Side-chain choices in a nanobody against a rhodanese domain protein

The target was a rhodanese domain-containing protein from Calditrichota bacteria, possibly represented here by a single domain. Its site comprised the end of a helix, the loop and strand that follow, and neighboring loops. All structures and binding effects were computed, and only experiments could confirm them.

Target sequence: MQTRDVLTEKRLWELEEMVAEISPEELKRKMDEGEIFHLVEVSNQNDYNSGHLPGALFIPMSKLIDEANKRFQKFEQIVIYTVESNSSAGLFAVRKLQRDGFSNVMWLKEGKAGWKNAGYPLESEKIETETSDS

Starting nanobody: QVQLQESGGGLVQAGGSLRLSCTYSGQTSSIYAMGWFRQAPGKERETVATISRRGSSTQYADAVKGRFTISRDNAKDTVYLEMNSLKPEDTAVYYCASTTGFRGTREDWNWGQGTQVTVSS

Predicted starting complex, target first:
């Protein structure tokens, strides 16, 4: 009991320390600085369409590894967020990417909700066919 | 439109060094970030290094970390790639590139003509 429990807790603590977190304010700073990064919402299509962080890509959890390997290099900055703050799905997504060799993954732990609460705007999927005059 | 002009490529022996330069001009106020990419024969173009608009943030491919350094001089509208400890595997055409947003998708990069780097064993 004691030895196994202690080792299990230590391994979990070490894994949690390997997950870099980023605040909404620091994410905004990266945009203002002109940093290159991939901003990924792990959610569903309806959540993404109803509002997402500026420039975010939508990738559902079931496709995360496949799409990341198609679109991203292992060294590139990737910021992962979900709809809710402190979602276990977000942590799980970061860990899956890290295990697949992505070395520069950060978690916007506060999620879409935290971004909104910090006062930053969202984008939405608008399909406006502007065929009329001005 | 941003125009990019690479220079500094050439033939070098393994273990040697080269410095690539990229001068940019045109609508340079639209530039969000700059980068260096490379393409070896029969391979896809890959990211080597990127640098933020203000120069305080850089990224490097694992294969070049510790050997290559990207930098920029905004007063001269120039981005550099210092390449040290060169290996035959570094042989490729090196492209300077610029982008207007952080997404950095392939379609968003504006490419230079490229400069050949050949590393002999």
């Amino acid at each position: 009991m004691q030895t196994r429990d202690v080792l299990t807790e230590k391994r979990l603590w070490e894994l949690e320390e390997m997950v870099a977190e980023i605040s909404p304010e620091e994410l905004k700073r990266k945009m203002d600085e002109g940093e290159i990064f991939h901003l990924v919402e792990v959610s569903n299509q309806n959540d993404y369409n109803s509002g997402h962080l500026p420039g975010a890509l939508f990738i559902p959890m079931s496709k995360l590894i496949d799409e990341a390997n198609k679109r991203f290099q292992k060294f590139e900055q990737i910021v992962i967020y979900t709809v809710e703050s402190n979602s276990s799905a977000g942590l799980f997504a970061v860990r899956k990417l890290q295990r697949d060799g992505f070395s520069n993954v950060m978690w916007l732990k506060e999620g879409k909700a935290g971004w909104k609460n910090a006062g930053y705007p969202l984008e939405s999927e608008k399909i406006e066919t502007e065929t009329s005059d001005s | 439109q941003v125009q990019l002009q690479e220079s500094g490529g050439g033939l070098v022996q393994a273990g040697g060094s080269l410095r690539l330069s990229c001068t940019y001009s045109g609508q340079t106020s639209s530039i969000y970030a700059m980068g260096w990419f490379r393409q070896a024969p029969g391979k896809e173009r890959e990211t080597v290094a990127t640098i933020s608009r203000r120069g305080s943030s850089t990224q490097y491919a694992d294969a070049v970390k510790g050997r290559f350094t990207i930098s920029r001089d905004n007063a001269k509208d120039t981005v550099y790639l210092e390449m040290n400890s060169l290996k035959p595997e570094d042989t490729a055409v090196y492209y300077c590139a610029s982008t207007t947003g952080f997404r950095g998708t392939r379609e968003d990069w504006n490419w230079g003509q490229g400069t050949q780097v050949t590393v002999s064993s």

Numbering runs sequentially along each chain rather than following an antibody scheme. All edits were in the nanobody, and target residues are labeled as such. Initially, CDR1 and CDR2 lay along target residues M31 to I36, CDR3 reached target F37 and L39, and the framework touched target F75.

The first mutant combined Q59L in CDR2 with G104D in CDR3. Q59 had hydrogen-bonded to the backbone of target I36 and Q77, while G104 grazed target I36. The pair was predicted to impair binding, so the starting design stayed. No reliable pose emerged, but leucine cannot make glutamine's side-chain hydrogen bonds, which may have mattered.

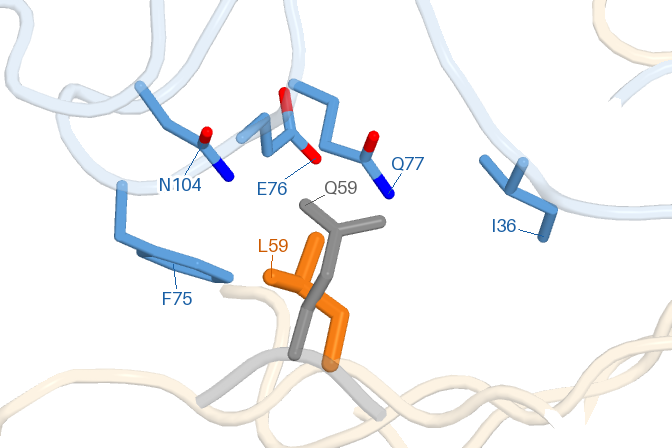
Q59L near target I36, F75 and Q77, with the old side chain gray, the new one orange and target residues blue. In every panel, a dashed line is a polar contact in that particular model; a bond that most other predictions lack is treated as absent in the text.

Next came R53T in CDR2 and F102Y in CDR3. R53 had bonded to the backbone of target D32 and E33, and F102 had packed against target M31, F37, L39 and G55. This mutant was predicted to bind worse and was dropped. Its placement was uncertain, leaving either edit a possible cause.

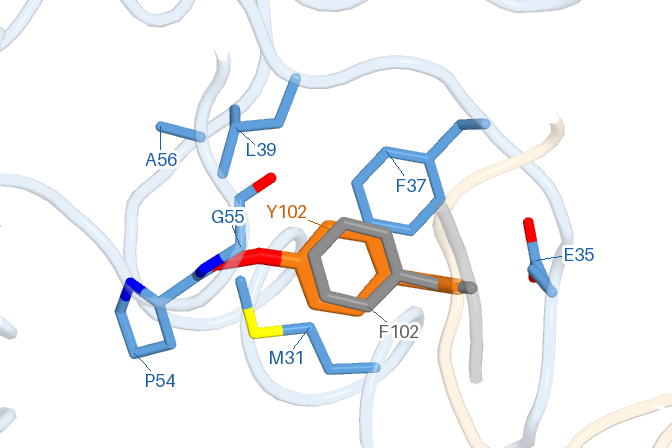
F102Y near target M31, F37, L39 and P54.

R54H and S56T changed two CDR2 residues at target E33, which R54 had rested against and S56 had hydrogen-bonded. They were predicted to improve binding, and this became the best design so far. H54 added a hydrogen bond to target E33, while T56 kept serine's bonds and added packing. A closer polar fit around the glutamate probably outweighed the contact that Q59 lost with target F75.

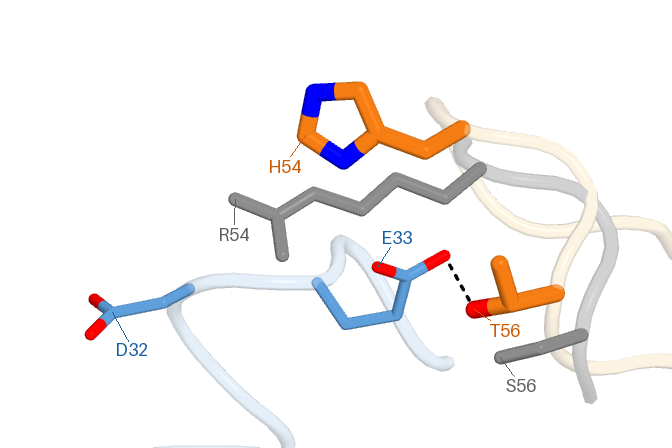
R54H and S56T beside target D32 and E33.

On that background, A33L in CDR1 was paired with F102V. A33 had touched target I36, and F102 had covered the nonpolar patch around target M31 and F37. The result was a large predicted loss, with no dependable pose. Valine may have been too short for the patch, or leucine too bulky for alanine's place.

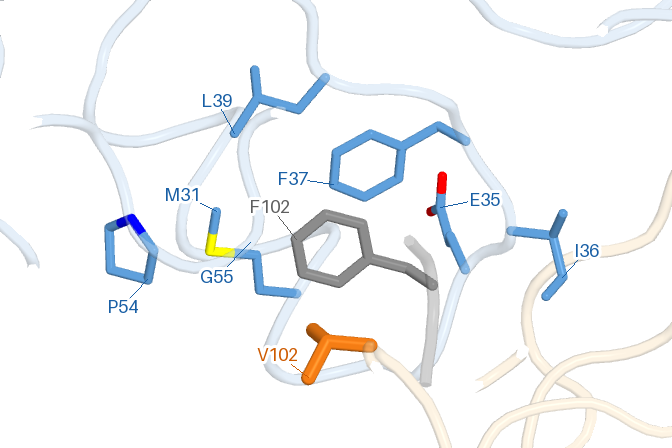
F102V near target M31, F37 and L39.

T50A in CDR2 and T105V in CDR3 each removed a hydroxyl. T50 had packed on target I36, while T105 had hydrogen-bonded to target R71 and touched target F72. The mutant was predicted to bind far worse and could not be placed with confidence. Lost packing or lost hydrogen bonding could have contributed.

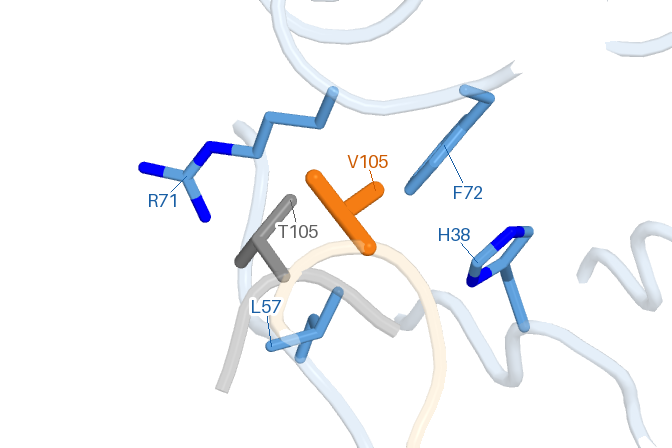
T105V near target R71 and F72.

Another mutant carried Y32N in CDR1 and S52T in CDR2. Y32 had lain along target G34 to I36, and S52 had hydrogen-bonded to target E33. The edits were predicted to destabilize the complex greatly. The pose was unresolved, though threonine's extra methyl might have crowded a close contact.

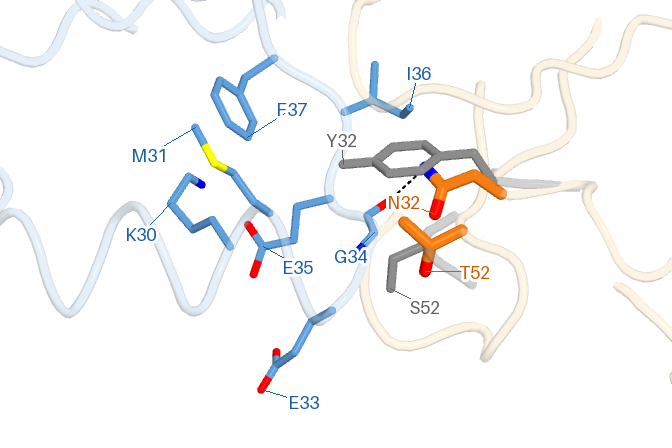
Y32N and S52T along target E33 to I36.

H54K replaced a hydrogen-bonding partner of target E33, and G104N enlarged a glycine that had brushed target H38. A predicted loss followed. N104 reached target I36, but K54 only packed on target E33, and S52 lost its bond there. Opposite charge was apparently no substitute for well-placed hydrogen bonds.

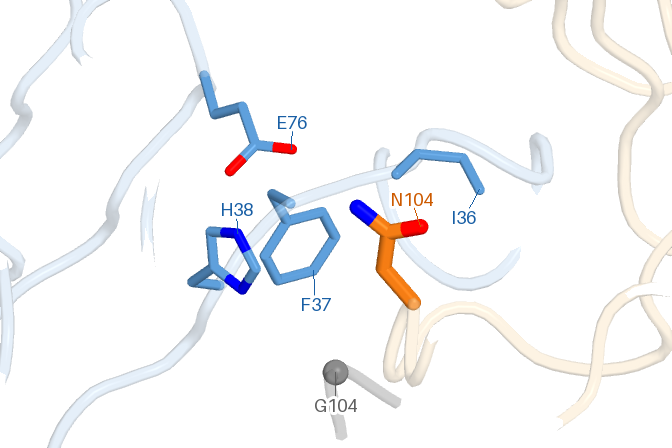
G104N near target I36, F37, H38 and E76.

R53K and T56V altered the residues bonded to the target D32 backbone and to target E33. This mutant was predicted to bind worse and was also set aside. Neither new residue held a steady contact, and S52 again lost target E33. Valine resembles threonine but lacks its hydroxyl, so the polar cluster may have unraveled.

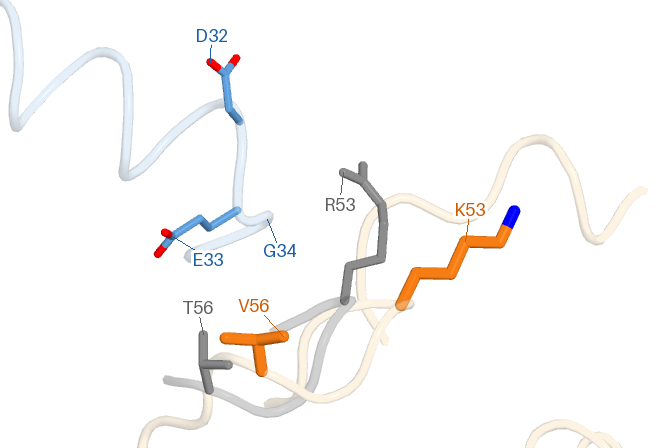
R53K and T56V near target D32, E33 and G34.

Y32P was then combined with F102Y. Y32 had packed along target G34 to I36 and bonded to the target E35 backbone, while F102 had covered the nonpolar patch. The pair was predicted to stabilize the complex and became the best design so far. P32 made no lasting contact, but Y102 kept much of the packing and bonded to the backbone of target F37 and P54. R53 also settled against target E33 and G34. The tyrosine hydroxyl plausibly helped, although proline may have reshaped CDR1. F102Y's earlier predicted loss alongside R53T showed why a paired edit cannot be judged alone.

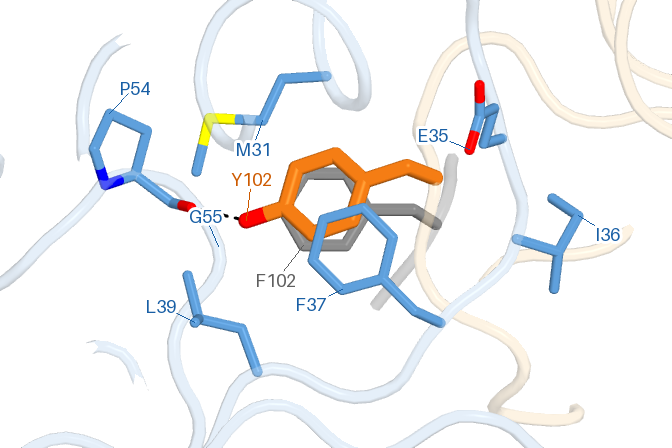
F102Y among target M31, F37, L39, P54 and G55.

Starting from this design, H54N and Q59V replaced residues that had bonded to target E33 and the target I36 backbone, respectively. They were predicted to impair binding severely. N54 scarcely reached target E33, S52 lost its hold there, and V59 merely packed on target F75 and Q77. Nonpolar contact seemingly could not repay the missing hydrogen bonds.

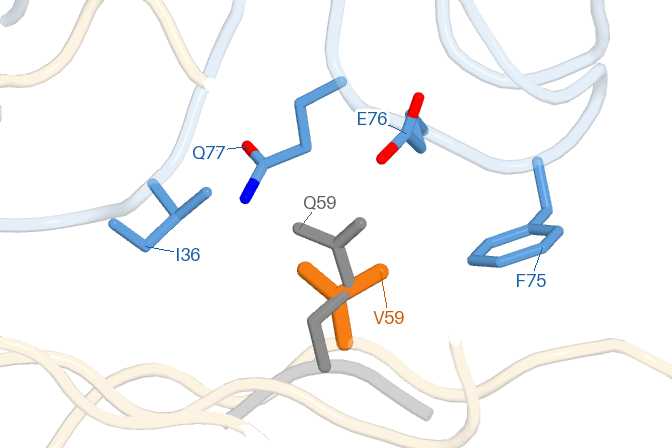
Q59V near target I36, F75 and Q77.

S52V and T105L exchanged hydroxyls for hydrocarbon. S52 had bonded to target E33, whereas T105 now only skimmed target H38 and L57. The mutant was predicted to bind much worse, without a credible pose. As with S52T, a branched side chain may have fitted poorly, and valine also lacked the hydrogen-bond donor.

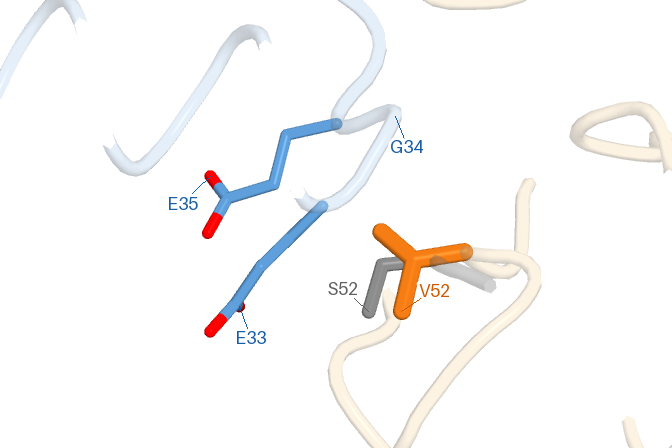
S52V beside target E33, G34 and E35.

G55N and T56R enlarged adjacent CDR2 residues, of which G55 had grazed target E33 and T56 had bonded to it. The predicted loss was large. N55 found no steady partner, R56 approached the like-charged target R29, and S52 and H54 each lost a bond to target E33. Repulsion and a distorted turn were both plausible causes.

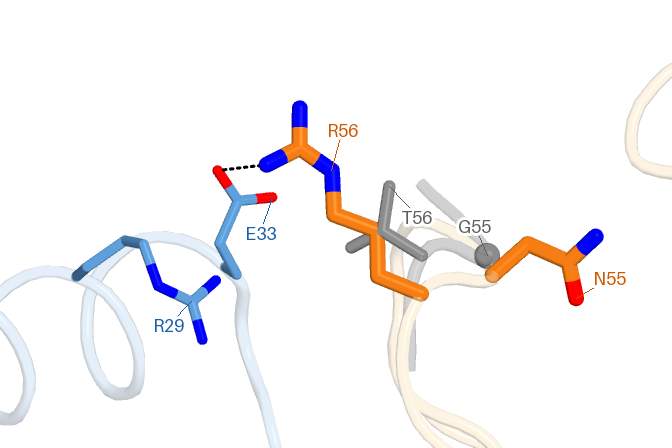
G55N and T56R near target R29 and E33.

A33L was also tried with W109F in CDR3. A33 had now packed on target G34, and W109 on target I36. These edits were predicted to destabilize the complex substantially, and no trustworthy pose resulted. Both A33L mutants fared similarly, suggesting limited room there, although the smaller ring at 109 could have contributed.

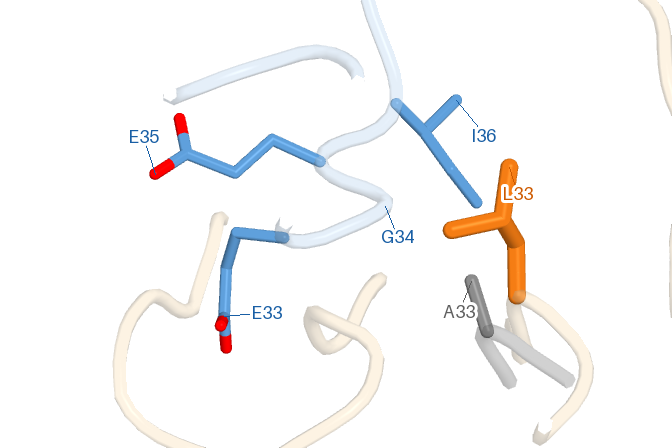
A33L near target E33 to I36.

R53K was next paired with Y102E. R53 had bonded to the backbone of target D32 and E33, and Y102 had covered the nonpolar patch. The mutant was predicted to bind worse. K53 preserved those bonds, whereas E102 had no stable contact. The likelier cause was therefore a carboxylate offered to a hydrophobic surface.

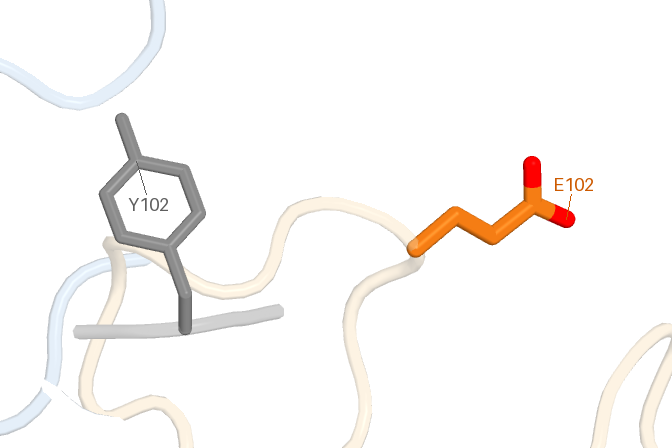
Close-up of the nanobody's Y102E edit.

Y102F removed the hydroxyl from the residue bonded to the target P54 backbone, and W109N removed the ring resting on target I36. Together they were predicted to impair binding, so the best design so far was unchanged. F102 kept only its packing on target M31 and F37, and N109 made no consistent contact. Either loss could have explained the result.

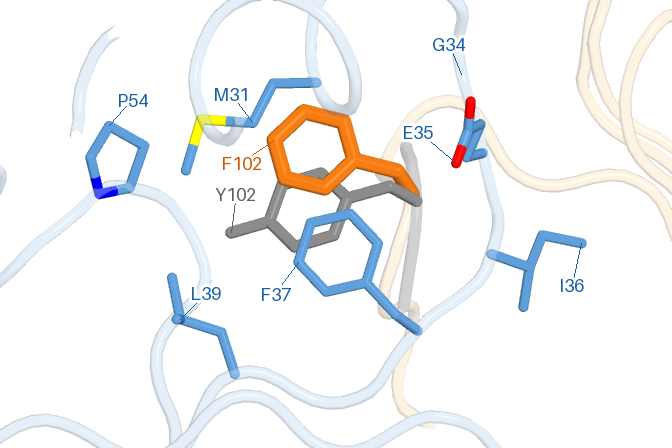
Y102F near target M31, F37, L39 and P54.

S57D in CDR2 accompanied G104F. S57 had packed on target E35, while G104 had barely reached target I36, F37 and H38. This gave a large predicted gain and a new best design so far. F104 packed against all of those residues and target E76. D57 bonded to target Q77, despite lying near the like-charged target E35, and T47 and Q59 gained bonds to target E76 and the target Q77 backbone, respectively. The ring probably filled space that glycine left empty and that aspartate and asparagine had suited less well, though D57 may have shared the credit.

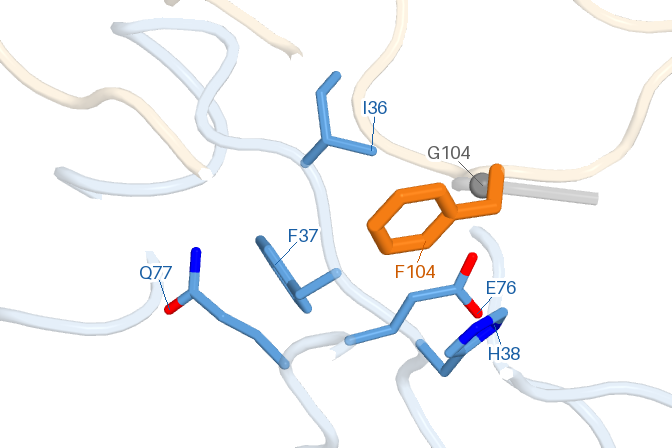
G104F near target I36, F37, H38 and E76.

In that design, R103F and W109V changed CDR3 residues that had packed on target G55 and I36, respectively. The mutant was predicted to bind far worse and had no reliable pose. Every replacement of W109 had now accompanied a predicted loss, hinting that its large ring mattered.

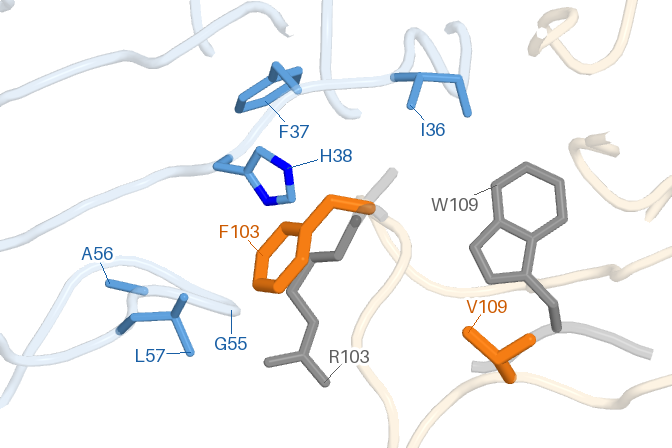
R103F and W109V near target I36, H38 and G55.

R103N and R106G removed two CDR3 arginines. R103 had rested on target G55, while R106 had no persistent target contact. The pair was predicted to impair binding and was not kept. N103 bonded to the target G55 backbone and Y102 gained packing on target L39, so the contacts did not explain the loss.

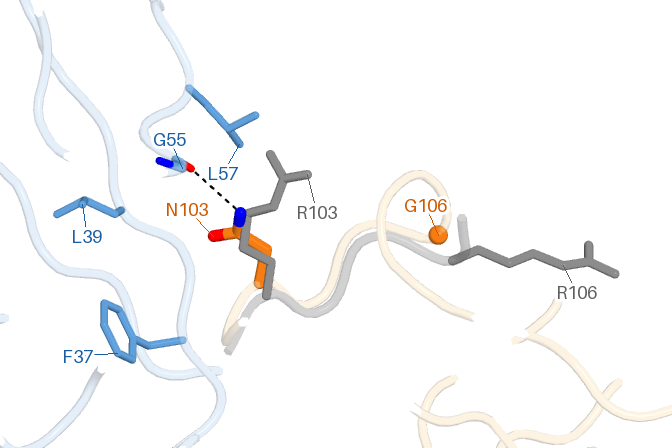
R103N and R106G, with target F37, L39, G55 and L57.

The best design overall carried Y32P, R54H, S56T, S57D, F102Y and G104F. It was predicted to bind far better than the start, with a confidently modeled interface.

Final nanobody: QVQLQESGGGLVQAGGSLRLSCTYSGQTSSIPAMGWFRQAPGKERETVATISRHGTDTQYADAVKGRFTISRDNAKDTVYLEMNSLKPEDTAVYYCASTTGYRFTREDWNWGQGTQVTVSS

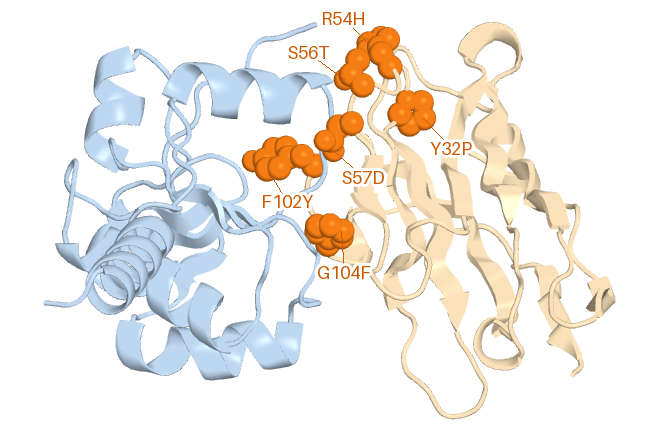
The final complex, with the target pale blue, the nanobody pale orange and the side chains that differ from the start as orange spheres.

For this target, the predictions favored a polar grip beside an aromatic surface, with the caution that every edit was tested in a pair. In CDR2, they favored the hydrogen-bond donors S52, H54 and T56 around target E33, with R53 and Q59 bonding to the target backbone. In CDR3, they favored Y102 over target M31 and F37, F104 across target I36 to H38, and W109 on target I36. Framework T47 and A61 extended the interface to the target loop around F75. They disfavored bulk at nanobody position 33, branching at 52, valine or arginine at 56, aliphatic residues at 59, a small or charged residue at 102, and anything smaller than tryptophan at 109.